Researcher: The target is a glutaredoxin family protein from Burkholderiales: MKLPLRRLAPLALLVGAVWAGTAMLESFGGERIGREMAGKAQSGDIVMLSSVTCVYCKEARAYFKAHQVPFGECFIEKDAACEAAYRALQAPGTPVLVVKGERQVGFNAERVMQRLRRG

The starting nanobody, numbered sequentially, is: QVQLVESGGGLVQAGGSLRLSCAASGRTFNIYLMGWFRQAPGKEREFVAAIQVSGGETYYADSVKGRFTISRDNAKNTVYLQMNSLKPEDTAVYYCAAFGWSGSKRSFLLNLYWGQGTQVTVSS

The predicted pose of the binder on its target:
């Protein structure tokens, strides 16, 4: 049994609109977090301990740059102080962030923003 | 510039206790982590314990867990290392370390400050 094309078109448009609407809301939500982070973060609030081969470090760096979030970055292979801090924080891998003094293993924008909101 | 002044080292018998102190002074507002490293003769300097300035989370090398306790007095910018159940292999020069940053949004530098060290000697 065939459904007529004219009756399928309203359903396809509705499904497409819902899908496009949810994707747009997710994009605005991500952009809003980045904009809030840029407005709240001060110099020194975000320090990232990285390694030169770290894919997740590249992603975090791109995020901070794209949203003009101030951050500091050091590389454990290039900077003895960075390597010593990395050992002292006892992290399982890179990136390790220090957000207003709080160690965070890996980068998660919501977790960073949650710490910044606590003042 | 940050200055670190250590105290509390000395000679103690195995099984004994010592308490080290490290007072930080100067431009300490950007210090986010403080701790202790140690160096025995002929060995590389090794991590012992650290404490975050914010929130007070602590970290320990496996060799000292359960025996050493790091703590911090926020009002005095001072960290303490309580060393219990000391062993001859704990004999070392203990160095206070402070981790900070300097510079602008575009020119970040991670700074590591060291104290001059205090000798801890554990006799058998």
């Amino acid at each position: 049994m065939k459904l007529p094309l004219r009756r399928l078109a309203p359903l396809a448009l509705l499904v497409g609109a819902v899908w496009a609407g949810t994707a747009m809301l997710e994009s605005f939500g991500g952009e809003r977090i980045g904009r809030e982070m840029a407005g709240k973060a001060q110099s020194g609030d975000i320090v990232m301990l990285s390694s030169v081969t770290c894919v997740y470090c590249k992603e975090a760096r791109a995020y901070f740059k794209a949203h003009q979030v101030p951050f500091g970055e050091c590389f454990i292979e290039k900077d003895a102080a960075c390597e010593a801090a990395y050992r002292a924080l006892q992290a399982p891998g890179t990136p390790v962030l220090v957000v207003k003094g709080e160690r965070q293993v890996g980068f998660n924008a919501e977790r960073v923003m949650q710490r910044l909101r606590r003042g | 510039q940050v200055q670190l002044v250590e105290s509390g080292g000395g000679l103690v018998q195995a099984g004994g206790s010592l308490r080290l102190s490290c007072a930080a002074s100067g431009r300490t507002f950007n210090i986010y982590l403080m701790g202790w490293f140690r160096q025995a003769p002929g060995k590389e300097r090794e991590f012992v314990a650290a404490i975050q300035v914010s929130g007070g989370e602590t970290y320990y090398a496996d060799s000292v867990k359960g025996r050493f306790t790091i703590s911090r007095d926020n009002a005095k910018n001072t960290v303490y290392l309580q060393m219990n159940s000391l062993k001859p292999e704990d004999t070392a020069v203990y160095y206070c370390a402070a981790f900070g940053w300097s510079g602008s949004k575009r020119s970040f530098l991670l700074n590591l400050y060291w104290g001059q060290g205090t000798q801890v000697t554990v006799s058998s």

Modeller: Nothing here has been made or assayed; all structures and binding effects are computed predictions.

Researcher: What does Tyr32Lys + Tyr59Leu + Leu112Arg do to the nanobody?

Modeller: Predicted affinity falls sharply, and no reliable complex emerges. Originally, CDR1's Tyr32 rests on target Val98, CDR2's Tyr59 on target Leu89, Gln90 and Arg103, and CDR3's Leu112 on target Ala81. Charges beside nonpolar partners may be costly, but the substitutions cannot be separated.

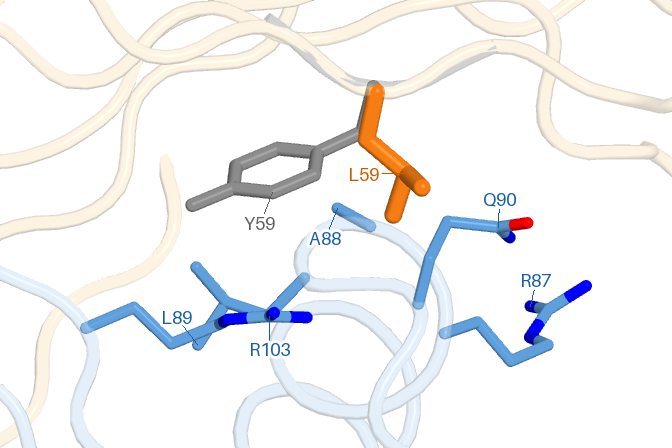
Tyr59Leu overlaid on the earlier pose near target Leu89, Gln90 and Arg103, with the old side chain gray, the new orange and target residues blue. Here and below, any dashes link polar atoms that lie close in one sampled model; the text follows the consensus of the predictions, so the two can differ.

Researcher: And Phe99Met, in CDR3?

Modeller: The predicted effect is strongly negative. Phe99 covers Ala84, Ala85 and Ala88 on a target helix; with methionine, the pose becomes uncertain. That flat alanine surface probably suits a rigid ring better than a flexible chain.

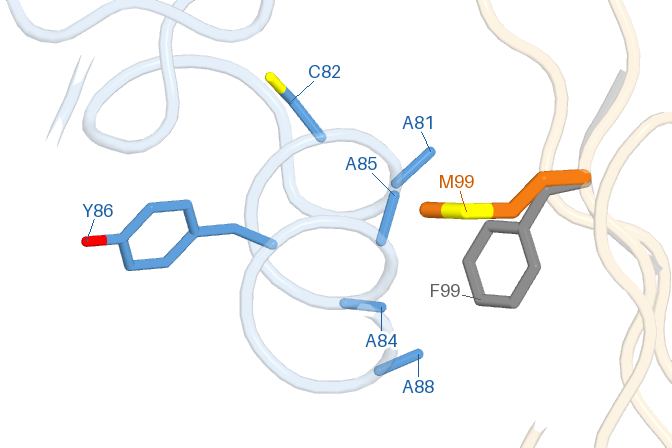
Phe99Met overlaid on the earlier pose beside target Ala84, Ala85 and Ala88.

Researcher: How about Tyr59Asp + Ser104Leu + Leu110Trp?

Modeller: That variant is far inferior by the score, with no dependable placement. In the reference's CDR3, Ser104 grazes target Ser43 and Leu110 lies against target Ala81 and Cys82. Tryptophan might crowd that spot, or aspartate might poorly replace the ring at 59.

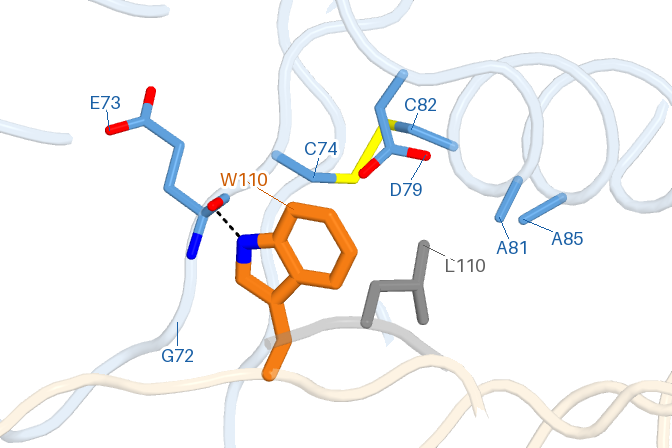
Leu110Trp near target Ala81 and Cys82.

Researcher: What about Tyr59Ile alone?

Modeller: Predicted affinity drops steeply, and the binder finds no convincing position. Isoleucine is hydrophobic too, so the tyrosine's flat shape and reach across target Leu89, Gln90 and Arg103 seem to matter.

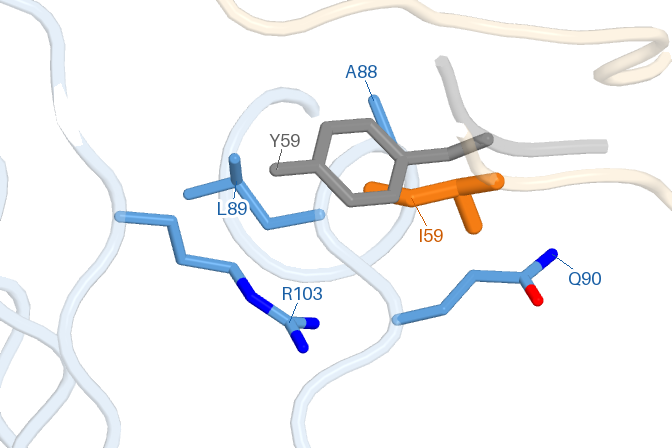
Tyr59Ile near target Leu89, Gln90 and Arg103.

Researcher: Lys105Asp + Leu110Ser, both in CDR3?

Modeller: The predicted effect is negative. Lys105 only brushes target Ser43, while Leu110 meets target Ala81 and Cys82; neither replacement keeps a stable contact. Binder Gln52 also stops resting on target Arg103. Lost hydrophobic contact is a plausible cause, though the charge reversal may contribute.

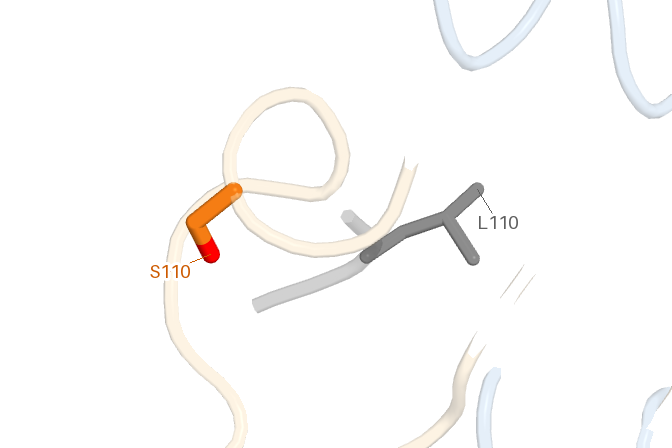
Leu110Ser, with the old binder overlaid on the new pose and no target residue close enough to draw.

Researcher: What happens with Ser54Asn + Phe108Arg?

Modeller: Predicted affinity falls a long way, leaving no trustworthy pose. CDR2's Ser54 hydrogen-bonds to the target's Lys100 backbone and Arg115, and CDR3's Phe108 lies on target Gly72. Glycine leaves a strand's backbone exposed, which may favor a ring, but either substitution could be responsible.

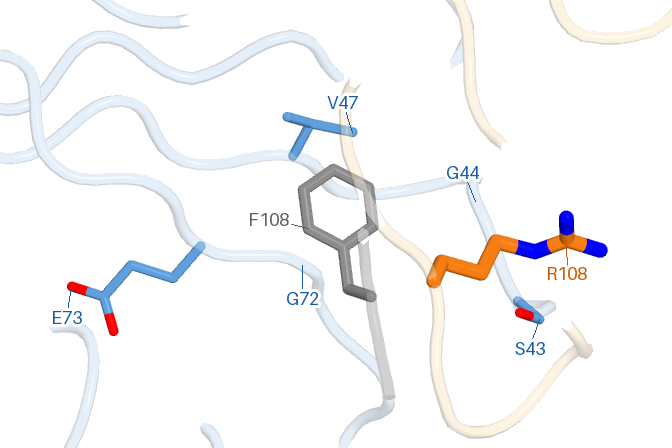
Phe108Arg overlaid on the earlier pose near target Val47, Gly72 and Glu73.

Researcher: And Ser54Arg + Gly103Ser + Asn111Thr?

Modeller: The predicted effect is positive, making this the reference. Arg54 gives up serine's hydrogen bonds and sits near the target's like-charged Lys100 and Arg115, which hardly explains a gain. In CDR3, Ser103 skims target Ser43 and Gly44, and position 111 still has no lasting contact.

Elsewhere, framework Arg45 gains a backbone hydrogen bond with target Arg87, binder Trp101 reaches target Val98, and binder Gln52 moves its hydrogen bond from the target's Arg103 backbone to Gly101. This resettling may be the benefit.

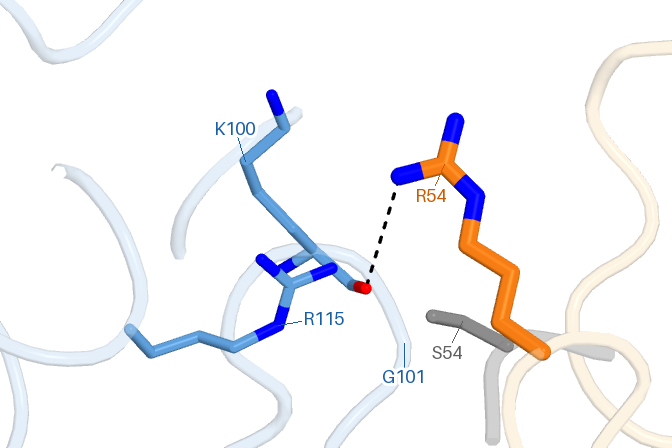
Ser54Arg near target Lys100, Gly101 and Arg115.

Researcher: What does Gln52Leu do in CDR2?

Modeller: Predicted affinity rises, and the substitution is carried forward. Glutamine's hydrogen bond to target Gly101 gives way to leucine nestling against target Leu89. Binder Leu33 also gains target Ala85, and Arg54 settles against target Lys100 and Gly101. Nonpolar contact apparently outweighs the lost bond.

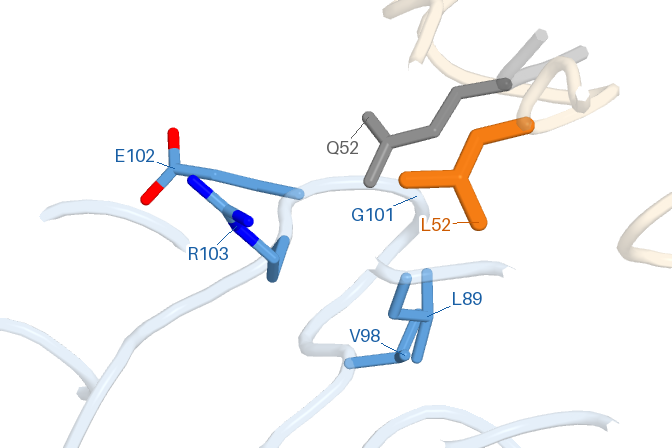
Gln52Leu near target Leu89, Val98 and Gly101.

Researcher: Tyr59His + Phe99Arg?

Modeller: It is much inferior by the score, and its placement is unresolved. Arginine brings charge where Phe99 covers target Ala84 and Ala85, and histidine offers target Leu89 a smaller, more polar ring. Either could be harmful.

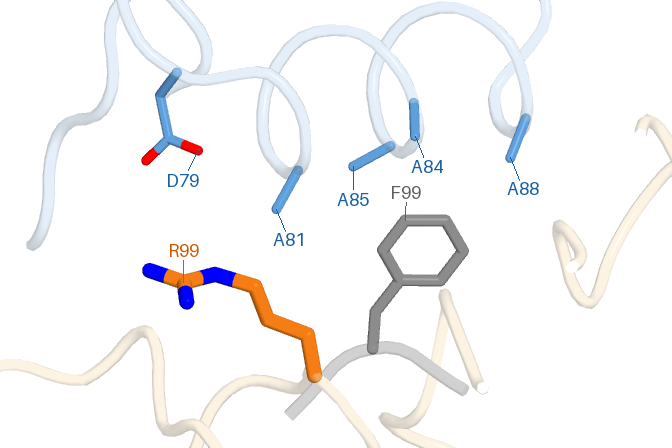
Phe99Arg near target Ala84 and Ala85.

Researcher: How does Tyr59Asn + Phe108Arg fare?

Modeller: Predicted affinity falls. Asn59 hydrogen-bonds to the target's Ala88 backbone and keeps Gln90, but loses Leu89 and Arg103. Arg108 trades the ring's contacts with target Val47, Gly72, Glu73 and Cys74 for a salt bridge to Asp79. Binder Glu57 also pairs with target Arg103, yet these polar gains seem not to repay the lost packing.

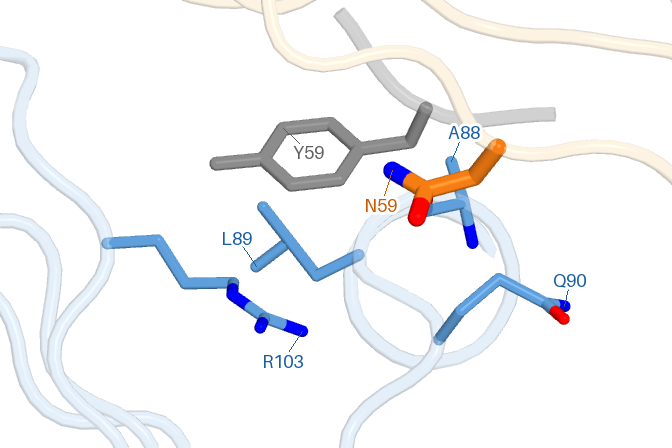
Tyr59Asn near target Ala88, Leu89, Gln90 and Arg103.

Researcher: And Leu52Tyr + Gly55Ala, in CDR2?

Modeller: The predicted effect is heavily negative, with no credible complex. Tyrosine may be too bulky where Leu52 meets target Leu89. Alternatively, Gly55, which just reaches target Gly101, may need a backbone shape that alanine resists.

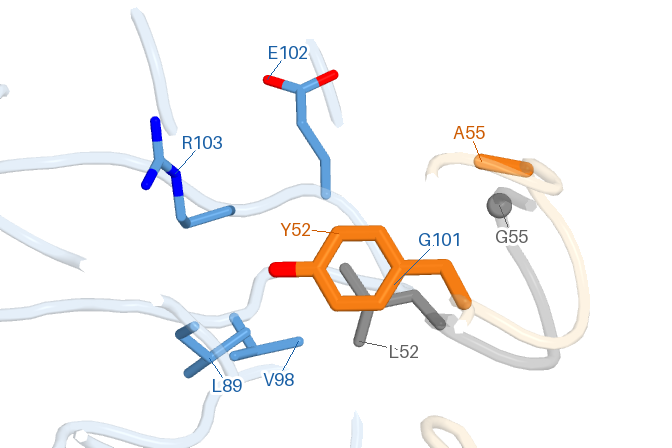
Leu52Tyr + Gly55Ala near target Leu89, Val98 and Gly101.

Researcher: What about Phe99Val + Phe108Leu?

Modeller: The variant is inferior by the score. Val99 keeps target Ala85 but loses Ala84; Leu108 keeps target Val47, Gly72 and Glu73 but loses Cys74. Binder Leu112 and Leu110 pick up those partners, yet apparently cannot make up for the rings.

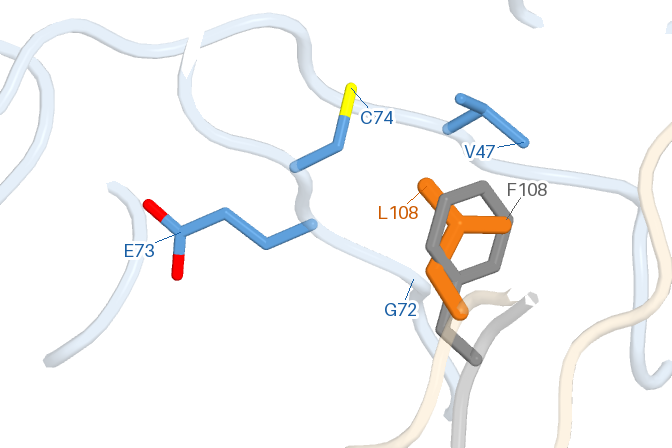
Phe108Leu near target Val47, Gly72, Glu73 and Cys74.

Researcher: Tyr59Phe + Leu112Val?

Modeller: Predicted affinity rises, so this becomes the reference. Phe59 retains target Leu89, Gln90 and Arg103, suggesting the hydroxyl is dispensable, and Val112 retains target Ala81. Binder Tyr32 gains target Val47 and Val98, and framework Phe47 gains target Arg87, while a few other contacts lapse. Neither substitution can be credited alone.

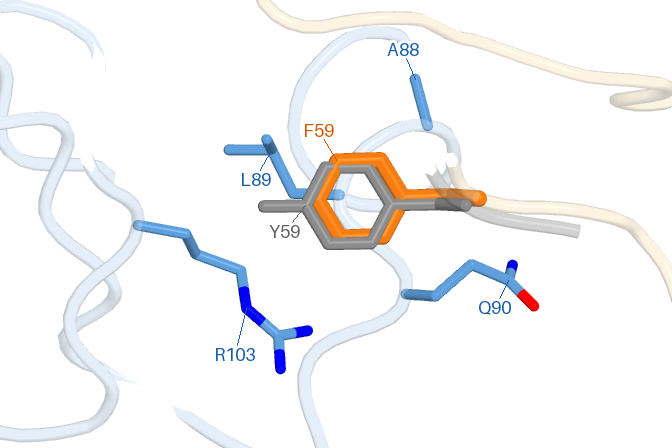
Tyr59Phe near target Leu89, Gln90 and Arg103.

Researcher: What comes of Tyr32Leu + Leu52Phe + Phe108Tyr?

Modeller: The predicted effect is negative. Leu32 loses target Val47 and hardly reaches Val98. Phe52 spreads beyond target Leu89 and Val98 to Gly101, Glu102 and Arg103, while Tyr108 keeps target Ser43, Phe71 and Gly72 but loses Gly44. Binder Ala50 and Phe59 lose target Ala88 and Gln90 respectively, so extra bulk may displace neighbors.

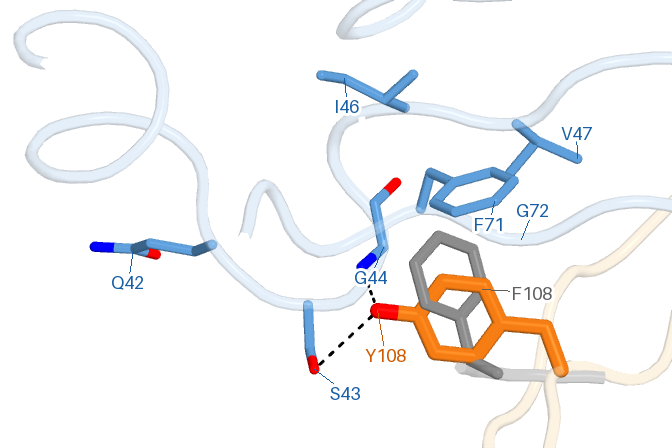
Phe108Tyr near target Ser43, Gly44, Phe71 and Gly72.

Researcher: And Tyr32Val + Leu33Ile, in CDR1?

Modeller: Predicted affinity is essentially unchanged, and the reference stays. Ile33 meets target Leu89 as leucine does. Val32 largely gives up target Val47 and Val98, but binder Trp101 moves onto both, perhaps compensating.

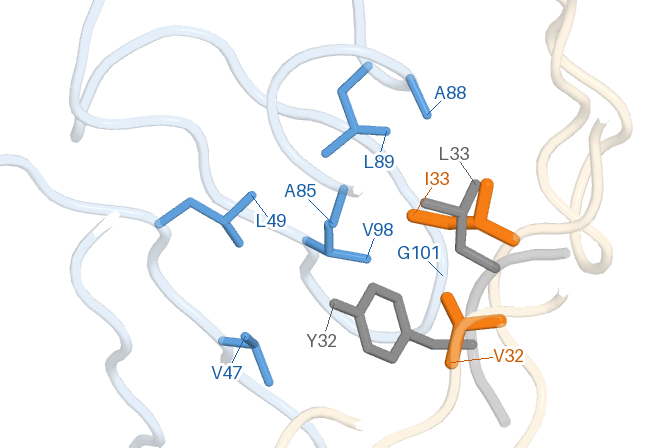
Tyr32Val + Leu33Ile near target Val47, Leu89 and Val98.

Researcher: What about Arg54Asn + Glu57Leu, in CDR2?

Modeller: Predicted affinity falls. Asn54 removes the like-charge pairing and hydrogen-bonds to the target's Lys100 backbone, while Leu57 loses glutamate's faint contact with target Arg103. Binder Tyr32 loses target Val47, Leu52 loses target Val98, and Arg106 its hydrogen bond to target Gln68. These distant losses may outweigh the gains, but the cause is unclear.

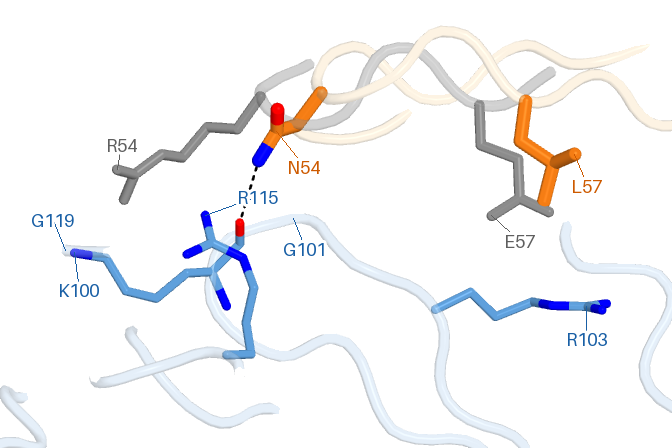
Arg54Asn + Glu57Leu near target Lys100, Arg103 and Arg115.

Researcher: Which design is best overall?

Modeller: The one carrying Gln52Leu + Ser54Arg + Tyr59Phe + Gly103Ser + Asn111Thr + Leu112Val. It is far superior to the start by the score, with a confidently predicted interface: QVQLVESGGGLVQAGGSLRLSCAASGRTFNIYLMGWFRQAPGKEREFVAAILVRGGETFYADSVKGRFTISRDNAKNTVYLQMNSLKPEDTAVYYCAAFGWSSSKRSFLLTVYWGQGTQVTVSS

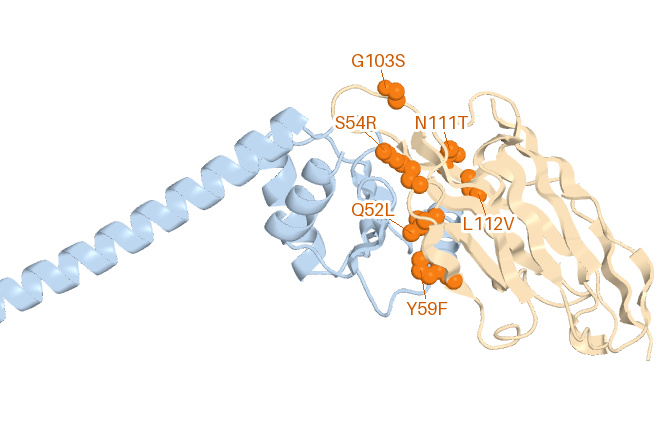
The final complex, with the target pale blue, the binder pale orange and the side chains differing from the start as orange spheres.

Researcher: What does this target want from a binder?

Modeller: The predictions favor nonpolar coverage of its helix from Ala81 to Leu89 and the nearby strands. The clearest preferences, from single substitutions, are phenylalanine at binder 99 over the helix's alanines, leucine at 52 against target Leu89, and a ring at 59, where phenylalanine or tyrosine serves.

Combined substitutions more tentatively favor Phe108 over target Gly72, a hydrophobic residue at 110, and Arg54 despite its positive neighbors. Framework Phe37 and Phe47 also rest on the helix, while CDR1 tolerates some aliphatic replacements. The predictions argue against losing the rings at 59, 99 and 108, putting an aromatic at 52, or trading broad packing for a salt bridge.